Designing a minibinder against ribosome maturation factor RimP

The starting design is a 63-residue minibinder that lays its first strand along an exposed strand of its target, RimP from a Flavobacteriales bacterium.

Target sequence: MLLKDNLKQILEIKLKDINAYLVDLEIIEKKSIIISIDRFEGITFKHCSYISKYLEEYFEEDIQDYDLTVCSAGLENPFKVKQQYHKNIGKEVSVLLNNGKKKKGVLLSYDSGLMLEIKRKKKPVEQLLISKNEIKETKLKIKF

Starting binder: SRYAIVRKGGKDYATLDVIAPPPGQPPDPDNPVIVRYVIDITEFSEGQKDAARELLEAIAAAH

Predicted complex (target, then binder):
Amino acid sequence: MLLKDNLKQILEIKLKDINAYLVDLEIIEKKSIIISIDRFEGITFKHCSYISKYLEEYFEEDIQDYDLTVCSAGLENPFKVKQQYHKNIGKEVSVLLNNGKKKKGVLLSYDSGLMLEIKRKKKPVEQLLISKNEIKETKLKIKF
Amino acid sequence: SRYAIVRKGGKDYATLDVIAPPPGQPPDPDNPVIVRYVIDITEFSEGQKDAARELLEAIAAAH
């Protein structure tokens, strides 16, 4: 029997071997497992394959009833763990607040709150501190 | 880019999602198009799997 807590424990151990962290773990009992991972240095297919193969070898028949996906954290998804904020300091982000307003700027820090640098035309740059409890989601700004 | 290794329905896949602007329109960061590349690697040798992953990684680097 495959338990979420046991899967998470095993994942966290193996992810440390490749300097990676767990971003998200979704289990639909006896149907699917979706694992999102990230690294400061970036994730490639090699990392995803390593984790997928390890899980199949470790859990054997207990995981065979599941579709299994191991993926990188994708740029279009909101940040889910604090490591993603720390990884992306210095990059442009879009912050959606609980009141529905969006703030865009350079992520300066993520500690007691989110510090955002907003560049304004013909004005000094503004630094805005956003309380964590006011944040609905934070995404990297998409660039083409 | 989003890289994935997928086992589903007795098959194995390598997938890549990339973000692109809509065709024939100006880029809009609030309305991106997601393009997904999928390679069924179930019957591939390890060398063929390496080549498929390298191809997808090259596509990702071009974006």

Binder residues Y3, I5 and R7 make backbone hydrogen bonds to target S72, V70 and L68. The binder's helix rests against target F45, while its second strand and a loop reach target I142 and F144. All structures and binding outcomes here come from a model, not from measurement.

Each candidate alters the best design so far and is compared with it; substitutions carry forward only where stated. Residues belong to the binder unless marked as the target's.

1. Problem: K8 lies against target D67, and D30 forms a salt bridge with target K104. What do K8I and D30V do? Solution: Predicted binding is weaker. I8 still meets target D67, but V30 has no lasting contact and P32 leaves target I142 and F144. Removing charges near oppositely charged partners may contribute.

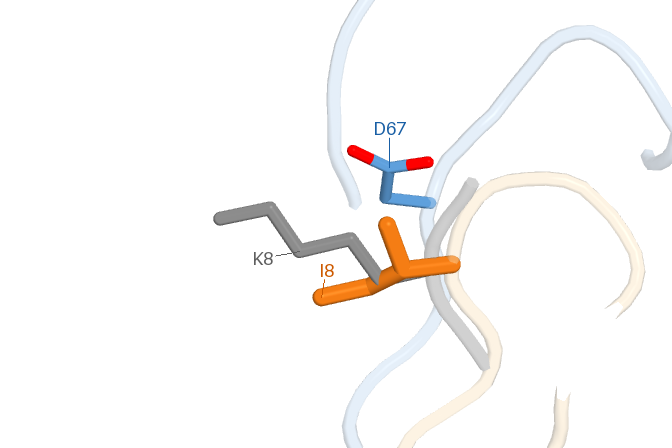
K8I beside target D67, with the old side chain gray, the new one orange and target residues blue. Throughout, dashed lines are the polar contacts of just the one model drawn; the text goes by what most predictions agree on, which may be fewer bonds.

2. Problem: L56 and E57, in the helix, both touch target F45. How do L56W and E57R fare? Solution: They weaken predicted binding. Neither new residue stays in contact with the target, perhaps because these larger side chains fit poorly around the ring.

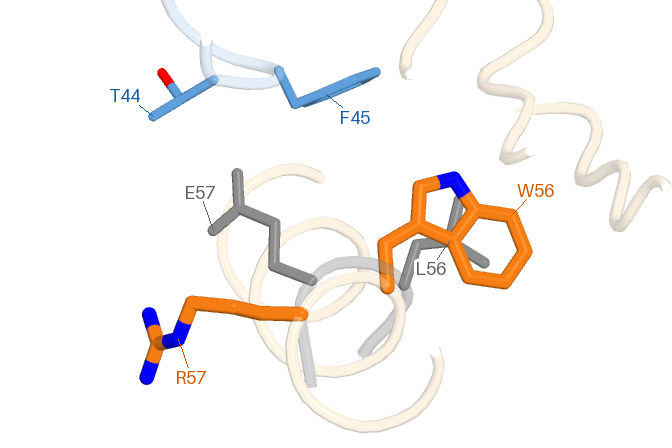
L56W and E57R near target T44 and F45.

3. Problem: S1 grazes target S72 and L75, K8 touches target D67, and G9 brushes it. What follows from S1T, K8Y and G9A? Solution: Predicted binding is weaker, and the pose changes. T1 makes no lasting contact, Y8 meets target T69 and C71, and A9 takes over the backbone pairing with target V70. The shifted strand alignment is apparently less favorable.

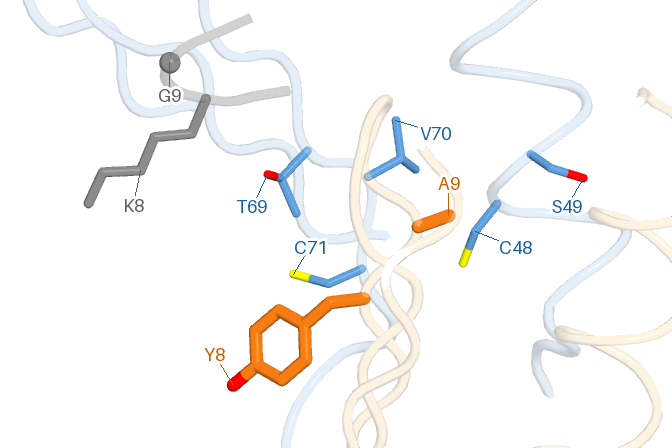
K8Y and G9A with target C48, T69, V70 and C71, the old binder overlaid on the new pose.

4. Problem: D28 skims target F144, I34 skims target E76, and L56 rests on target F45. What about D28N, I34V and L56V? Solution: This candidate has weaker predicted binding. The light contacts persist, but V56 seems too short to reach target F45, and P32 loses target F144.

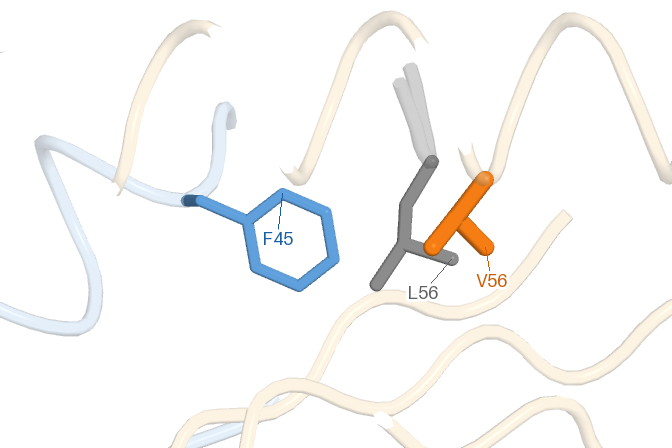
L56V near target F45.

5. Problem: I5 sits against target F45, C48 and S49, and T15 grazes target F45. What happens with I5M and T15I? Solution: Predicted binding is stronger, and this becomes the best design so far. Both positions keep their partners, while D30 loses its salt bridge, so the contacts do not explain the gain. Flexible methionine may fit the site better, though either substitution could be responsible.

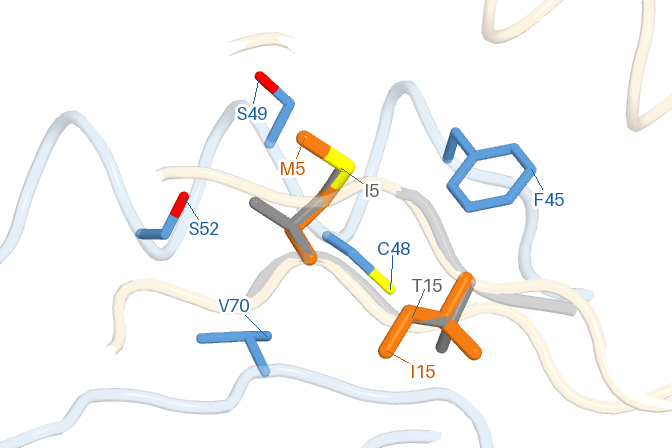
I5M and T15I with target F45, C48, S49 and V70.

6. Problem: P32 covers target I142 and F144, while E57 touches target F45 and hydrogen-bonds to its backbone. How do P32L and E57D compare? Solution: Predicted binding weakens. L32 retains only target F144, which I19 loses, and D57 gives up the hydrogen bond, probably because aspartate has less reach.

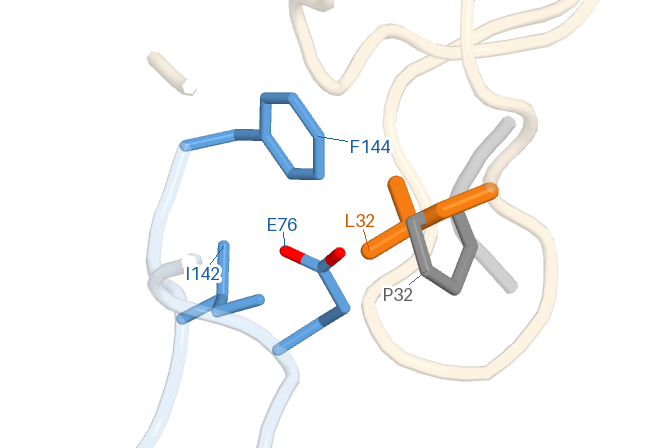
P32L with target E76, I142 and F144.

7. Problem: S1 brushes target S72, P29 brushes target I142 and F144, and P32 rests on both of those. What do S1L, P29A and P32I bring? Solution: The result is weaker predicted binding. L1 and A29 touch only lightly, I32 trades target I142 for target E76, and E57 loses its hydrogen bond. Removing two prolines may loosen the loop.

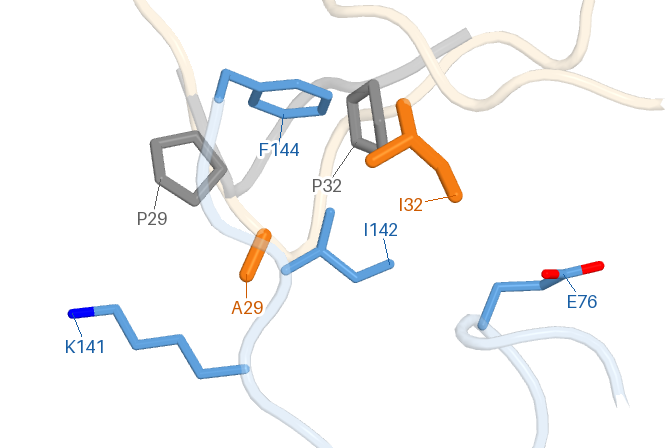
P32I and P29A with target E76, K141, I142 and F144.

8. Problem: M5 contacts target F45, C48 and S49, and R53 leans on target F45. What comes of M5Y and R53F? Solution: Predicted binding is about the same. Y5 exchanges target F45 for target S52, F53 spreads across target F45, K46 and S49, and D50 forms a salt bridge with target K46. I19 loses target L75, so gains and losses may cancel.

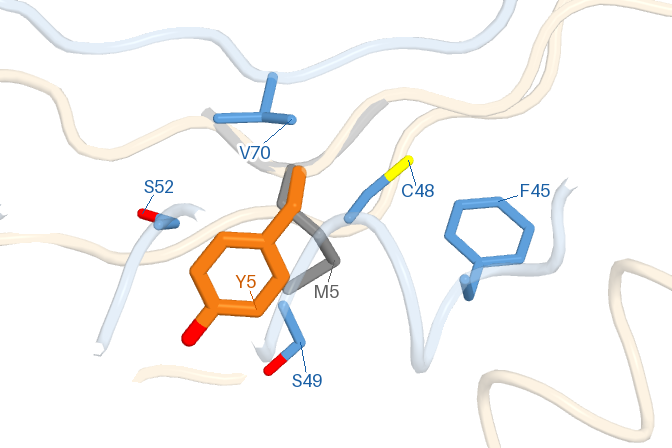
M5Y with target F45, C48, S49 and S52.

9. Problem: In the second strand, L16 grazes target F45 and D17 grazes target L75. Do L16T and D17N matter? Solution: Predicted binding is weaker. T16 keeps its light touch, N17 has no lasting contact, and S1 and R2 rearrange, gaining hydrogen bonds. These contacts offer no clear explanation.

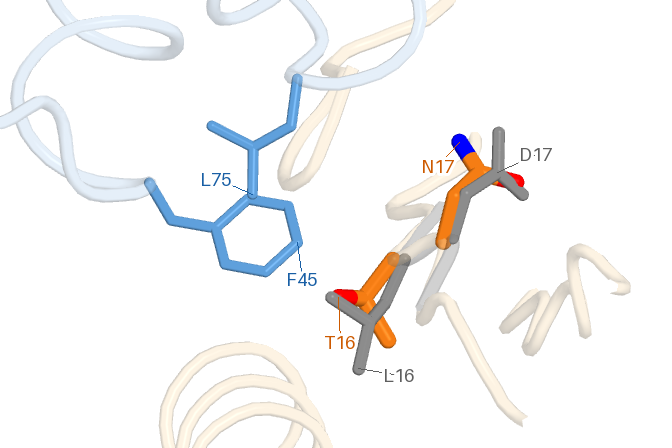
L16T and D17N near target F45 and L75.

10. Problem: R7 forms a salt bridge with target E56 and hydrogen-bonds to the backbone of target I63 and Y66. S1 and I15 only brush target S72 and F45, respectively. What do S1K, R7I and I15R do? Solution: Predicted binding is far weaker. K1 and R15 remain marginal. I7 preserves the strand pairing but cannot make arginine's polar bonds, the likeliest cause of the loss.

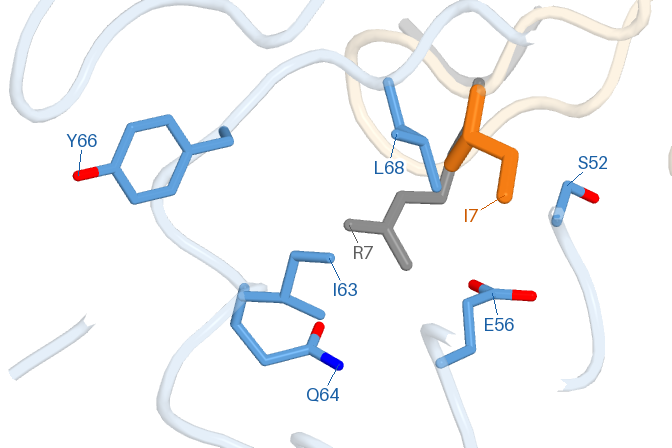
R7I with target E56, I63, Y66 and L68.

11. Problem: R2 touches target C71 and L75, Y3 lies on target I43, T44 and F45 while pairing with target S72, and A4 meets target C71. How do R2M, Y3E and A4Q fare? Solution: They make predicted binding far weaker. Q4 keeps target C71, but M2 leaves it. E3 loses target I43 and T44 and the backbone-to-backbone bond with target S72, suggesting that this end of the strand pairing frays.

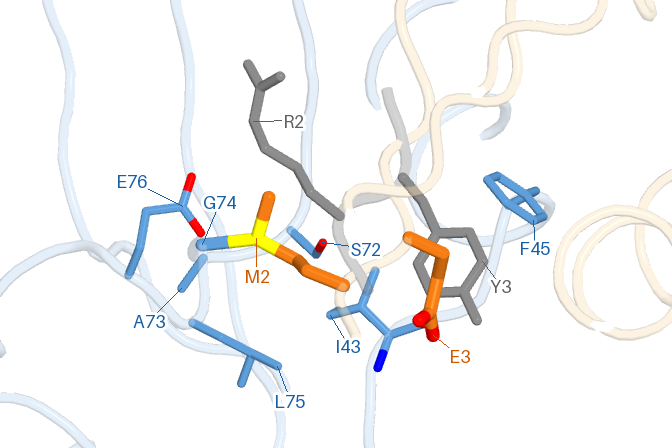
Y3E and R2M with target I43, F45, S72, G74 and L75.

12. Problem: Y3 lies on target I43, T44 and F45, P32 on target I142 and F144, and R53 on target F45. What follows from Y3R, P32Y and R53M? Solution: Predicted binding is stronger, making this the best design so far. R3 keeps the strand pairing and hydrogen-bonds to the backbone of target I43. Y32 adds target E76, and M53 adds target K46, where it may help to have shed a like charge. L16 and P29 settle onto target F45 and K141, respectively, though I19 loses target L75. No single substitution can take the credit.

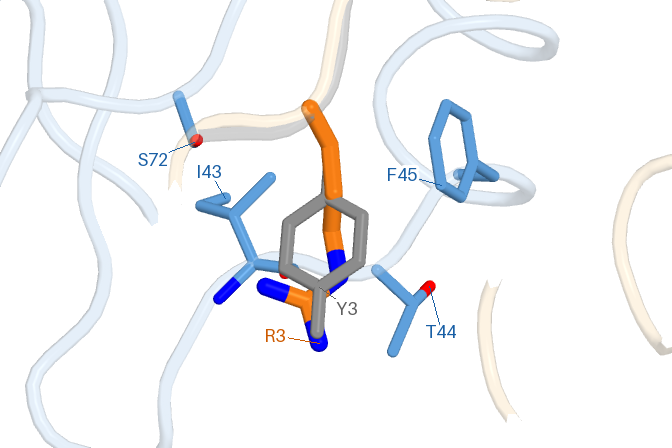
Y3R with target I43, T44, F45 and S72.

13. Problem: V6 touches target T69, R7 forms its salt bridge with target E56, and L16 rests on target F45. What about V6A, R7E and L16V? Solution: Predicted binding becomes far weaker. A6 keeps its partner, while V16 only skims target F45. E7 loses arginine's side-chain bonds and places negative charge near target E56 and D67, so repulsion probably adds to the loss.

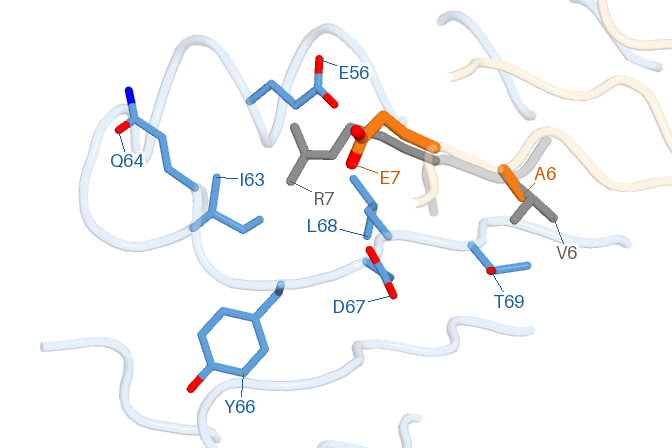
R7E and V6A with target E56, D67, L68 and T69.

14. Problem: M53 touches target F45 and K46, and L56 touches target F45. What happens with M53N and L56N? Solution: The pair gives weaker predicted binding. Both asparagines still meet target F45, but the contact with target K46 goes. Short polar amides are probably poor cover for an aromatic ring.

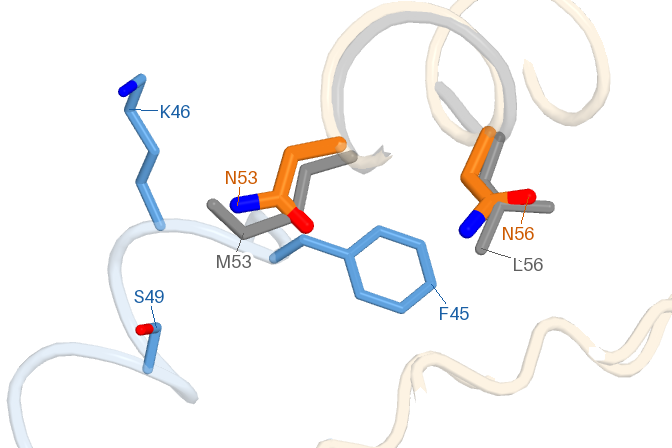
M53N and L56N with target F45, K46 and S49.

15. Problem: I19 rests on target I142 and F144, and D30 just reaches target K104. What do I19L and D30E change? Solution: Predicted binding holds about level. L19 keeps the same partners, and E30 restores the salt bridge with target K104, which therefore seems to be worth little.

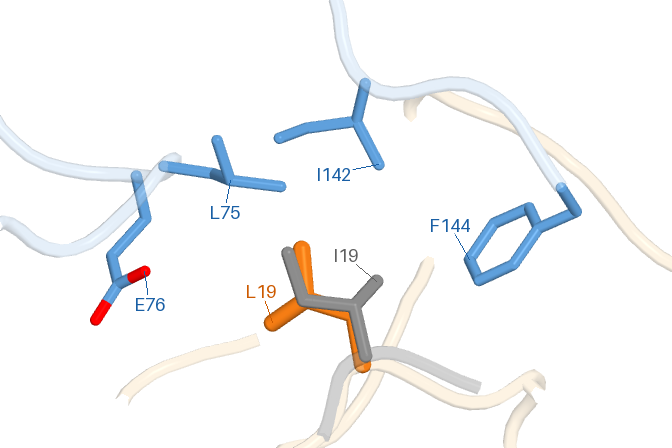
I19L with target L75, E76, I142 and F144.

16. Problem: S1 skims target S72, A73 and L75, and A4 touches target C71. How do S1A and A4I compare? Solution: Predicted binding is essentially unchanged. Both keep their partners, and R2 gains a hydrogen bond to the backbone of target S72. The extra bulk at position 4 apparently finds nothing new to cover.

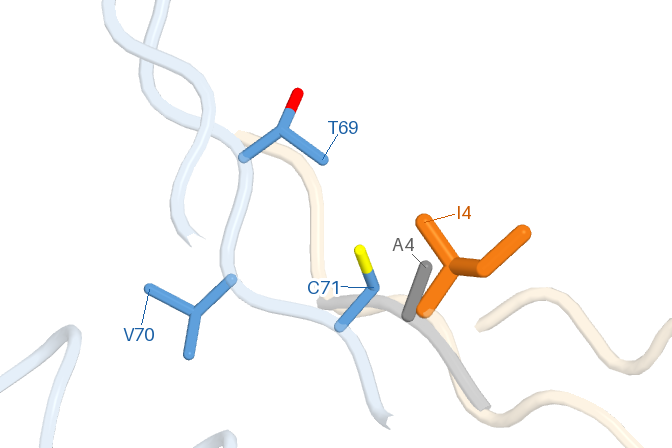
A4I with target T69, V70 and C71.

17. Problem: L16 touches target F45, P29 touches target K141 and I142, and E57 lies on target T44 and F45, bonding to the latter's backbone. What comes of L16F, P29I and E57Q? Solution: Predicted binding is far weaker. F16 stays on target F45, but I29 makes only glancing contacts and Q57 none that last. R3 loses its bond to target I43, and M53 leaves target K46. Losses in both loop and helix probably outweigh the contacts gained with target E76 and K46 elsewhere.

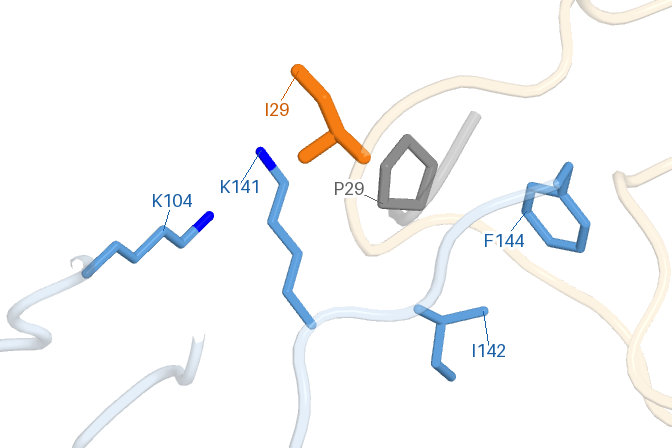
P29I with target K104, K141, I142 and F144.

18. Problem: A51 and A58 sit in the helix without lasting target contact. What do A51R and A58R do? Solution: Predicted binding stays about the same. Neither arginine engages the target, so their charge probably just meets solvent.

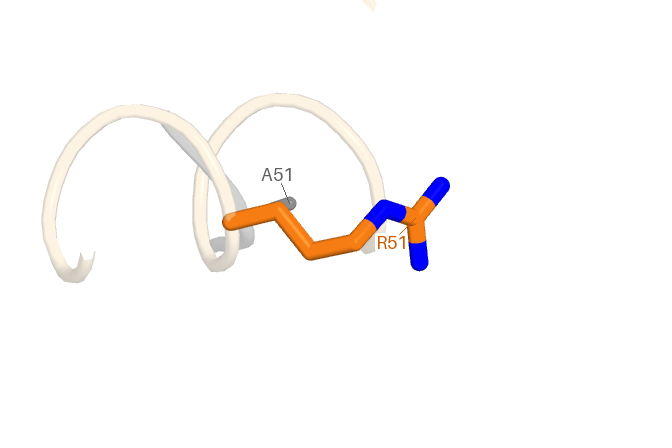
A51R, with no target residue close enough to draw.

19. Problem: A4 meets target C71, and P27 meets target F144. How do A4F and P27R fare? Solution: There is no clear change in predicted binding. Both keep their partners, and R2 gains hydrogen bonds to target S36 and S72. These sites seem to accept larger side chains without rewarding them.

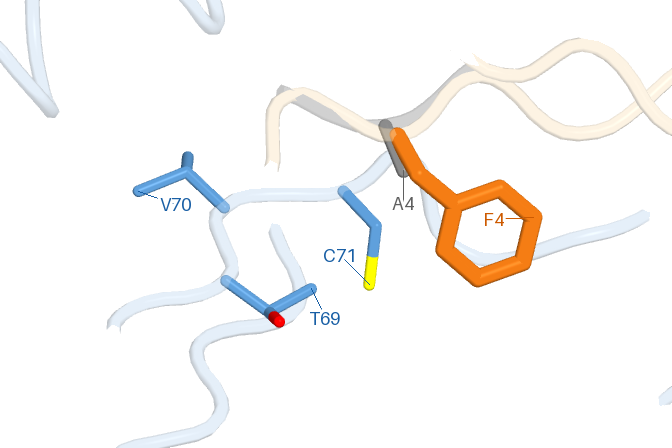
A4F with target T69, V70 and C71.

The best design overall is candidate 12, which carries Y3R, I5M, T15I, P32Y and R53M. Its interface is modelled with confidence, and its predicted binding is far stronger than that of the starting design.

Final binder: SRRAMVRKGGKDYAILDVIAPPPGQPPDPDNYVIVRYVIDITEFSEGQKDAAMELLEAIAAAH

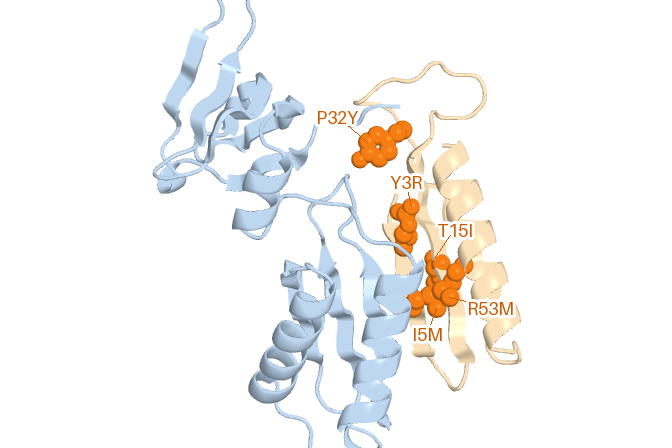
The final complex, with the target pale blue, the binder pale orange and side chains that differ from the start as orange spheres.

The predictions favor a binder strand paired with target L68, V70 and S72, with arginine at position 7 reaching target E56 and the nearby backbone. They favor arginine at 3 and methionine at 5, although tyrosine is workable at both. Around target F45, they favor a nonpolar side chain at 53, leucine at 16 and 56, and glutamate at 57. Over target I142 and F144, they favor isoleucine or leucine at 19, proline at 29 and tyrosine at 32. Positions 4, 27, 51 and 58 appear tolerant, and the salt bridge to target K104 dispensable.

Since substitutions always came in groups, these preferences are inferences. The predictions argue against replacing R7, putting acid at 3 or 7, shifting the strand alignment, or surrounding target F45 with short polar side chains.